# Mutating a minibinder against the β-strands of GsiA

The site on GsiA, a glutathione import ATP-binding protein from Alphaproteobacteria, poses a mixed chemical problem. Its β-strands offer backbone groups that need hydrogen-bond partners, while their aliphatic side chains, interspersed with charged ones, need nonpolar cover. A binder has to supply both at once.

Target sequence: MPVGKQIAEVARTHLELTWPEAFAKAKTLLQRVRLPDPDSALRAYPHQLSGGQKQRVAIAAAIAAGPRLLIADEATSALDTIVQAEIVALIRGLVAEDGMTLIFISHDIALAASLADRIAVLRHGELVELGETRRLIEAPRQAYTRALLEAHLGLDAKPLLDRQGASA

Starting 66-residue minibinder: GPQSIIAPNLLKGKNFKVSYLNLGGDPRKSMKRAYKKLKKAFDQFPKEDQVVIKKMIDYLEKQLSQ

The two are predicted to dock like this:
Amino acid sequence: MPVGKQIAEVARTHLELTWPEAFAKAKTLLQRVRLPDPDSALRAYPHQLSGGQKQRVAIAAAIAAGPRLLIADEATSALDTIVQAEIVALIRGLVAEDGMTLIFISHDIALAASLADRIAVLRHGELVELGETRRLIEAPRQAYTRALLEAHLGLDAKPLLDRQGASA
Amino acid sequence: GPQSIIAPNLLKGKNFKVSYLNLGGDPRKSMKRAYKKLKKAFDQFPKEDQVVIKKMIDYLEKQLSQ
Repeated sequence: MPVGKQIAEVARTHLELTWPEAFAKAKTLLQRVRLPDPDSALRAYPHQLSGGQKQRVAIAAAIAAGPRLLIADEATSALDTIVQAEIVALIRGLVAEDGMTLIFISHDIALAASLADRIAVLRHGELVELGETRRLIEAPRQAYTRALLEAHLGLDAKPLLDRQGASA
Repeated sequence: GPQSIIAPNLLKGKNFKVSYLNLGGDPRKSMKRAYKKLKKAFDQFPKEDQVVIKKMIDYLEKQLSQ
């Protein structure tokens, strides 16, 4: 099935659109996830897409229903570093543009810091620490959180905060 | 290992449409992991966060019951 139809079916079902409206929505969504040549992409089959293009289509499909809450558990863990950074930036932009709430579950605190306004650190399913991202990275209150940051970031957490863009 | 999350703009619990993002692997396995993590930690979150987490848990239960 062409990826444009896959996205359009989600939009049509959840937003109660006509088929012409659903395909127009699908094209807009493919533009939003920055696929080149959206008209061609609408007709493309999954096997004609690169791995990064397939992931952008998956993101488009996930937001096609117009959700207010998006859940992502280890969503980028299988991606190489360059693709991961691109997908994270894309998700952050879409969440901001649509005003969605994002629950991003990850073992990678660097990725969480680049996406989340608040971070909850869990250990064996227990909440260890919860707080605003900048405070949690710069001034962790719990020894476990400090150890996690030190093991992951080395001695300097500043590059993680800079990934969120303009801090001042 | 450590897990991290989340979620600023909780808000108005009216007509909450939820989506799950999976960029590879088995989506049911991924949802099952998310469900277990969220359910285990639920009671430890502040009440305002619990509203959102409860909707996530309910959504995941429905998906996994299929």

Every structure and binding outcome here comes from computation, and none from experiment.

At the start, the binder's first strand pairs with target A120 and L122, and its second with target L69 and I71. Two binder helices add side-chain contacts. Each mutant is made from, and compared with, the best design so far, called the reference.

## Mutant 1: Q3I

Q3I has a large positive predicted effect. The glutamine, in the binder's first strand, lies against target L122 and shares a backbone hydrogen bond with it. Isoleucine instead meets target H107 and L148, the latter previously touched by binder P2. A nonpolar, strand-favoring side chain plausibly suits this surface better than a flexible amide. Q3I is carried forward.

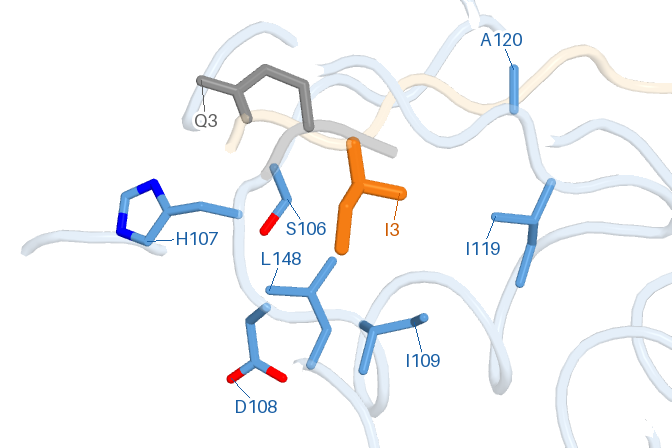
Q3I, with the old side chain in gray, the new one in orange, and target residues including H107, I109 and L148 in blue. Throughout, dashed lines are the polar contacts of just the one model drawn; a bond that most other predictions lack is treated as absent in the text.

## Mutant 2: V18Y and V52I

Together, V18Y and V52I have a strongly negative predicted effect. In the second strand, binder V18 touches target L69 and I71, whereas tyrosine keeps only L69. In the second helix, binder V52 touches target I103, whereas isoleucine finds no lasting partner. Binder Y20 also loses its hydrogen bond to target D73. The larger side chains may fit poorly, but neither can be blamed alone. The reference stays.

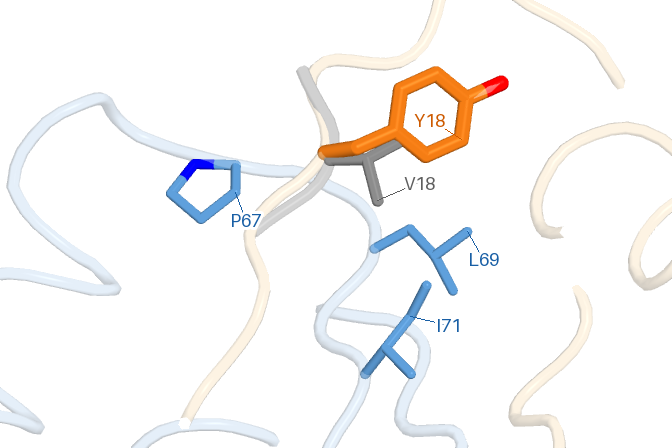
V18Y beside target P67, L69 and I71.

## Mutant 3: S19V

The predicted effect of S19V is large and negative. This second-strand serine hydrogen-bonds to the backbone of target A62. Valine preserves the pairing with target L69 and I71 and adds contact with L70, but has no hydroxyl to offer A62. Leaving that backbone group without its partner probably costs more than the added nonpolar contact returns. Serine is kept.

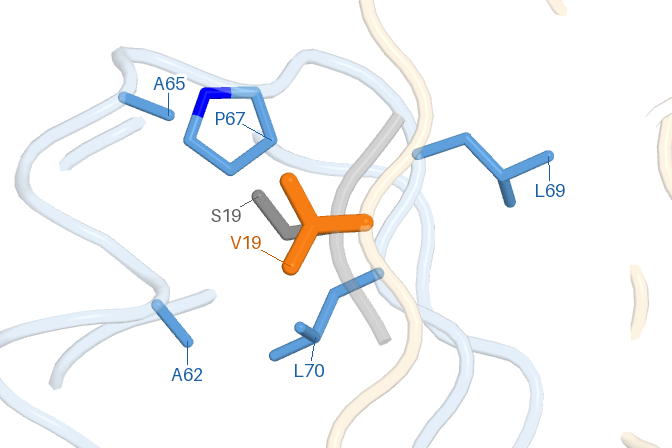
S19V among target A62, P67, L69 and L70.

## Mutant 4: A34L

For A34L, the predicted effect is positive. From the binder's first helix, alanine only grazes target D73 and I105, while leucine reaches far enough to rest against I105. Filling that gap likely outweighs the contacts lost elsewhere, between binder M56 and target I105 and between binder Y59 and target I71. The reference now carries Q3I and A34L.

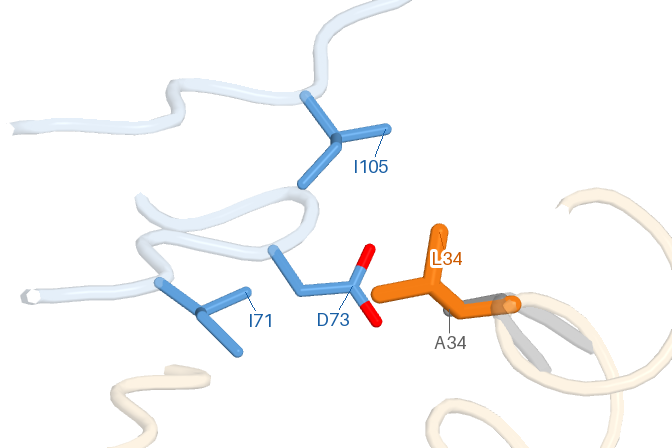
A34L with target I71, D73 and I105.

## Mutant 5: I3V

I3V is neutral in predicted effect. The first strand sits differently in the current reference, where binder I3 contacts target I105 and L122 and pairs with the backbone of A120. Valine makes only glancing contacts, so the contacts do not explain the unchanged outcome. Isoleucine stays.

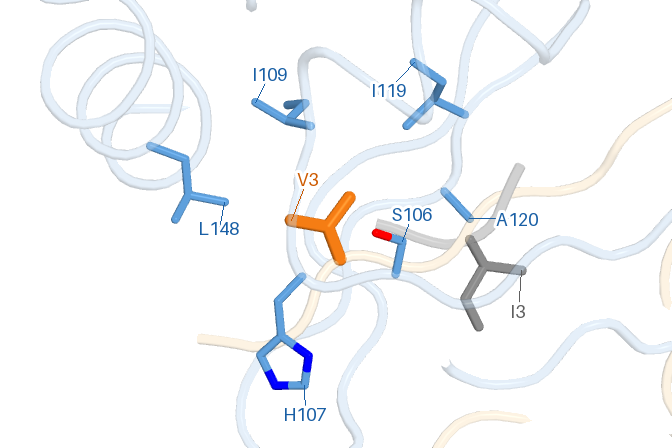
I3V near target S106, H107, A120 and L148, with the old binder laid onto the new pose.

## Mutant 6: I6L

I6L leaves predicted binding about the same. Both isomers pair with the backbone of target L102 and lie against that residue. Isoleucine also touches target L115 and A116, which leucine exchanges for D117. In this pose, the first strand seems to depend more on the pairing than on where this side chain branches. The mutation is not retained.

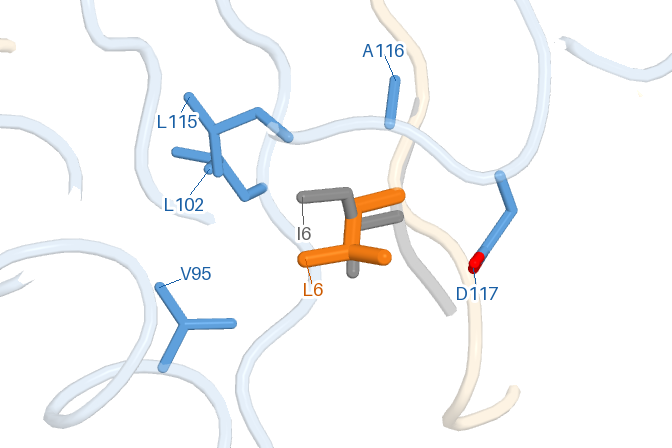
I6L alongside target L102, L115, A116 and D117.

## Mutant 7: P2S and I6L

Combining P2S with I6L gives a neutral predicted effect. Near the binder's N-terminus, proline contacts target S106, H107, I109 and A112. Serine gives up that packing, but keeps the backbone pairing with S106 and adds a side-chain hydrogen bond to its backbone. Binder L6 again holds target L102, and binder E48 gains a salt bridge to target R118. Polar gains may offset nonpolar losses. The reference is unchanged.

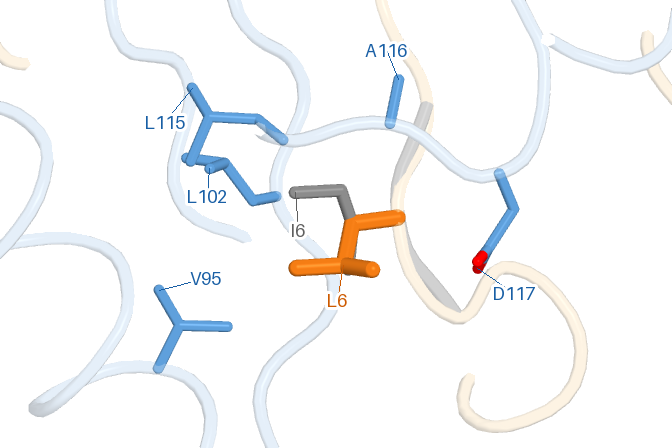
I6L in the double mutant, with target V95, L102 and L115.

## Mutant 8: K12R and L23F

With K12R and L23F, the predicted effect is negligible. Neither lysine nor arginine at binder loop position 12 engages the target steadily. In the loop after the second strand, binder L23 touches target Q55 and A75, and phenylalanine extends this to A58 and I59. That wider reach brings no evident benefit, and neither mutation is kept.

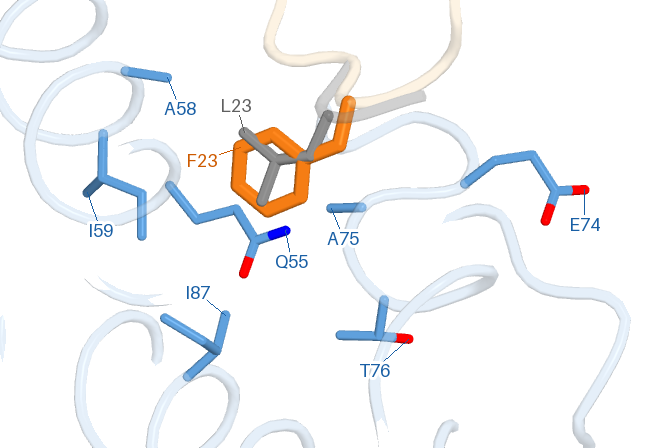
L23F near target Q55, A58, I59 and A75.

## Mutant 9: L34Y

L34Y makes no appreciable difference to the prediction. Tyrosine rests against target I105 as leucine does. Elsewhere, binder L23 gains a backbone hydrogen bond with target D73, while binder N22 loses its bond to that residue. Position 34 appears to accept either an aliphatic or an aromatic group long enough to reach target I105. Leucine remains.

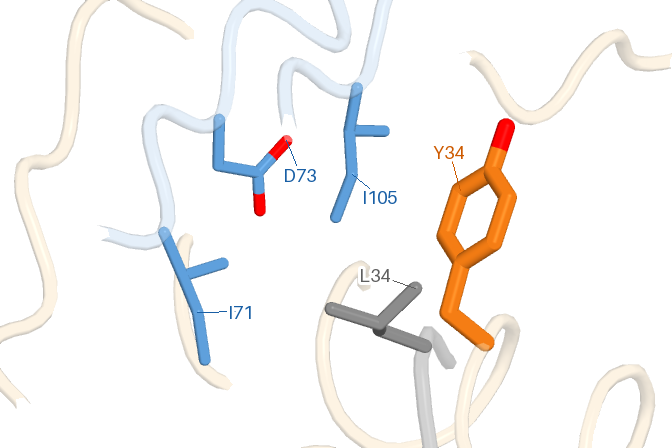
L34Y beside target I71, D73 and I105.

## Mutant 10: K40L

The predicted effect of K40L is neutral. This first-helix lysine hydrogen-bonds to the backbone of target H124 and touches G125, and leucine keeps only the G125 contact. The bond may be worth little because water can satisfy the same groups. The reference keeps lysine.

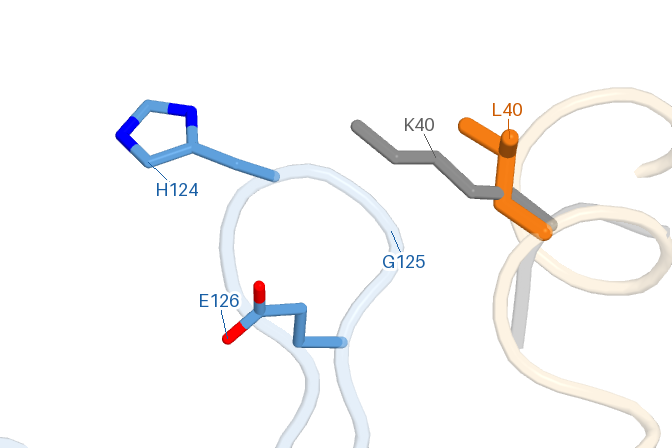
K40L with target H124, G125 and E126.

## Mutant 11: G1S and L23F

G1S plus L23F leaves the prediction essentially level. The binder's terminal glycine pairs with the backbone of target L122, whereas serine only brushes S106, L122 and Y144. Binder F23 adds target A58, I59 and L79 to leucine's contacts. Since L23F also appears in neutral mutant 8, two small effects seem likelier than large ones that cancel. Neither is adopted.

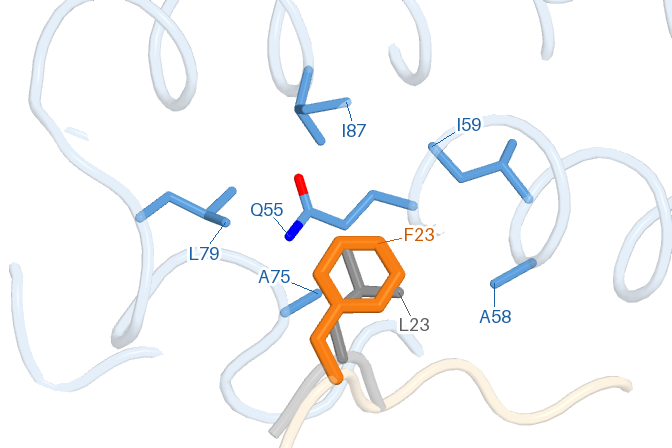
L23F among target Q55, A58, I59, A75 and L79.

## Mutant 12: S4T and P8Y

S4T and P8Y together have a positive predicted effect. Both lie in the binder's first strand, which changes partners: S4 pairs with target F104, but T4 pairs with target L122. Binder P8 hardly reaches target T101, whereas Y8 lies against target I103 and R118 and forms a backbone hydrogen bond with R118. Binder P2 and I5 gain backbone bonds to target H124 and S106, respectively.

Threonine favors strands, and replacing proline frees a backbone NH, so either could promote pairing. Their contributions cannot be separated here, and both join the reference.

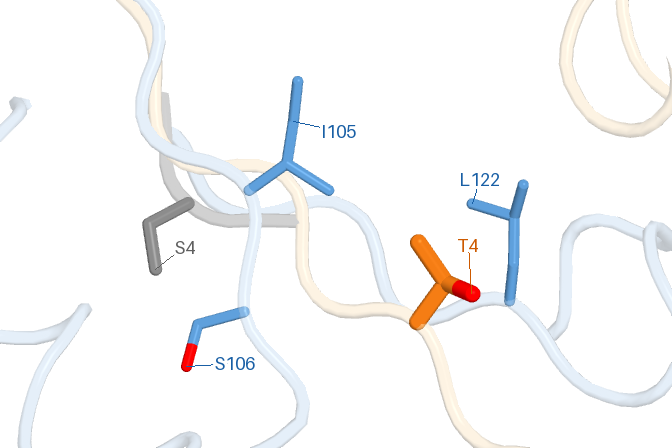
S4T near target I105, S106 and L122, with the old binder laid onto the new pose.

## Mutant 13: L34A

L34A has a large negative predicted effect. In this reference, binder L34 contacts both target D73 and I105, and alanine scarcely reaches either. Binder K40 also loses contact with target E126, and binder F45 with target L127, suggesting that leucine helps seat the first helix and the loop after it. This agrees with mutant 4, and leucine is retained.

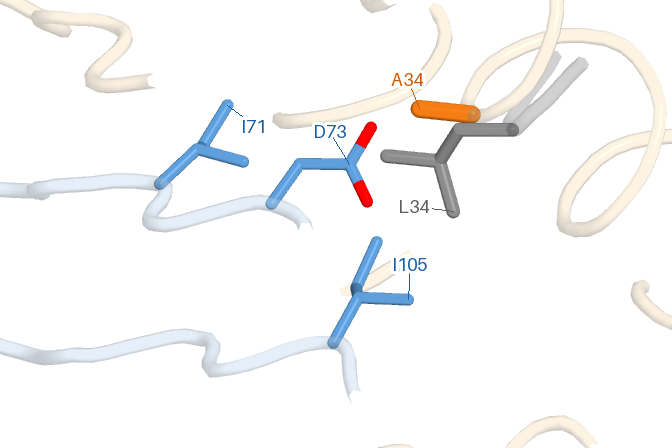
L34A next to target I71, D73 and I105.

## Mutant 14: G13E

For G13E, the predicted effect is neutral. Neither glycine nor glutamate makes a sustained target contact from this binder loop, which presumably has room for a charge facing solvent. The reference stands.

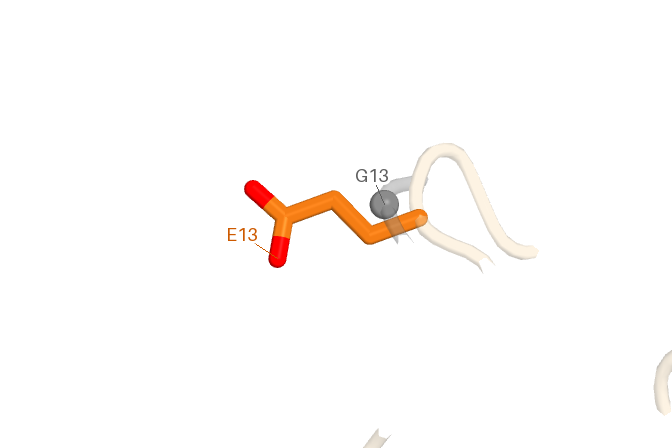
G13E, with no target residue close enough to be drawn.

## Mutant 15: G13E and M56A

Pairing G13E with M56A barely alters predicted binding. Binder E13 now forms a salt bridge with target R68, where glycine has no partner. In the second helix, binder M56 covers target I71 and I103, and alanine largely withdraws from both. The salt bridge may compensate, or methionine may simply be dispensable, since M56A is not tested alone. Neither mutation is carried forward.

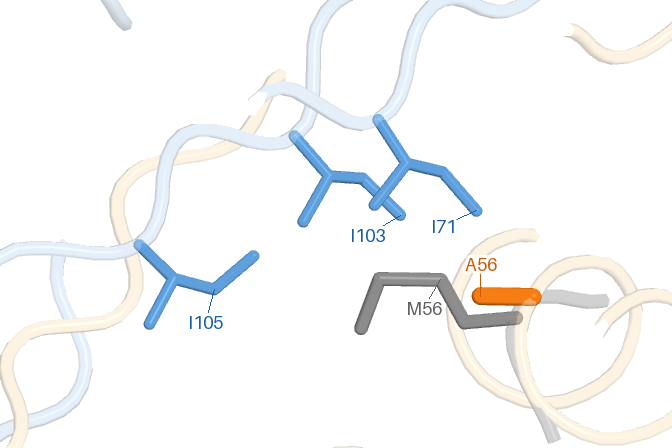
M56A with target I71, I103 and I105.

## Mutant 16: K17R

K17R has a neutral predicted effect. Just before the binder's second strand, both residues pair with the backbone of target R68 and L69, hydrogen-bond to the backbone of A65, and touch A65 and P67. Arginine also reaches target H14 and bonds to its backbone. The shared contacts probably do most of the work, and lysine stays.

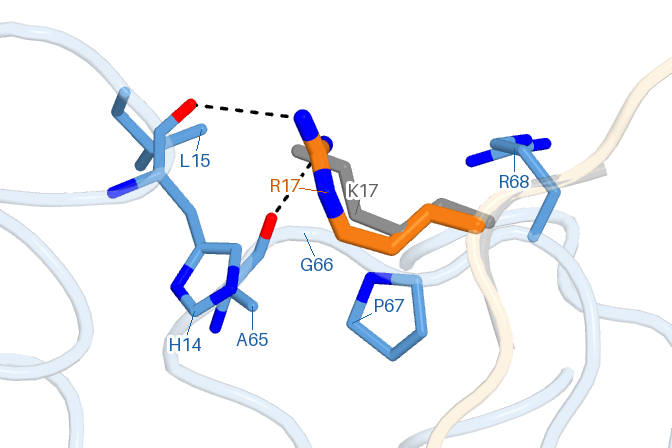
K17R among target H14, A65, P67 and R68.

## The final reference

The best design is mutant 12, which carries Q3I, S4T, P8Y and A34L. Its predicted binding is far better than that of the start, and its interface is modelled with confidence.

Final sequence: GPITIIAYNLLKGKNFKVSYLNLGGDPRKSMKRLYKKLKKAFDQFPKEDQVVIKKMIDYLEKQLSQ

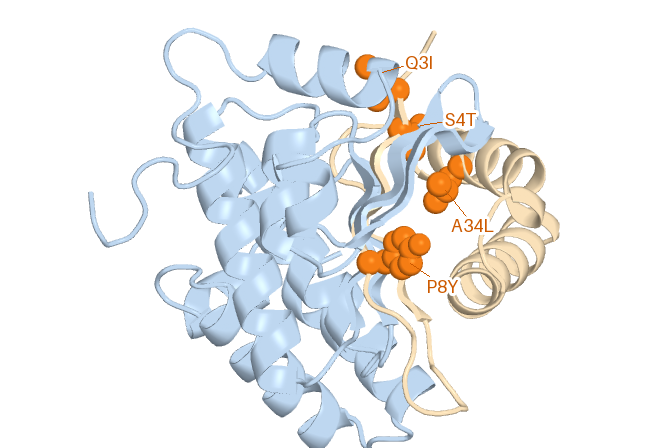
The whole final complex, with the target in pale blue, the binder in pale orange, and side chains that differ from the start as orange spheres.

## What this target wants from a binder

The predictions favor two binder strands that satisfy the target's backbone while covering its nonpolar side chains. In the first strand, they prefer isoleucine to glutamine at position 3, with valine doing about as well, and T4 with Y8 to serine with proline. This strand's partners shift between models, so its exact register is less certain.

Along the second strand, binder V18, Y20 and L21 cover target L69, I71 and the helix around I59, while binder S19 offers a small hydroxyl to the backbone of target A62. Binder position 34 is best given a side chain long enough to reach target I105, such as leucine or tyrosine. Binder F45 against target L127 and the salt bridge from binder D49 to target R118 also feature in the modelled interface, although neither is tested by mutation.

Extra reach at binder positions 17 and 23 and the loop changes at 12 and 13 bring no predicted gain. The predictions argue for avoiding alanine at binder position 34, valine at 19, and the combined enlargement of V18 and V52.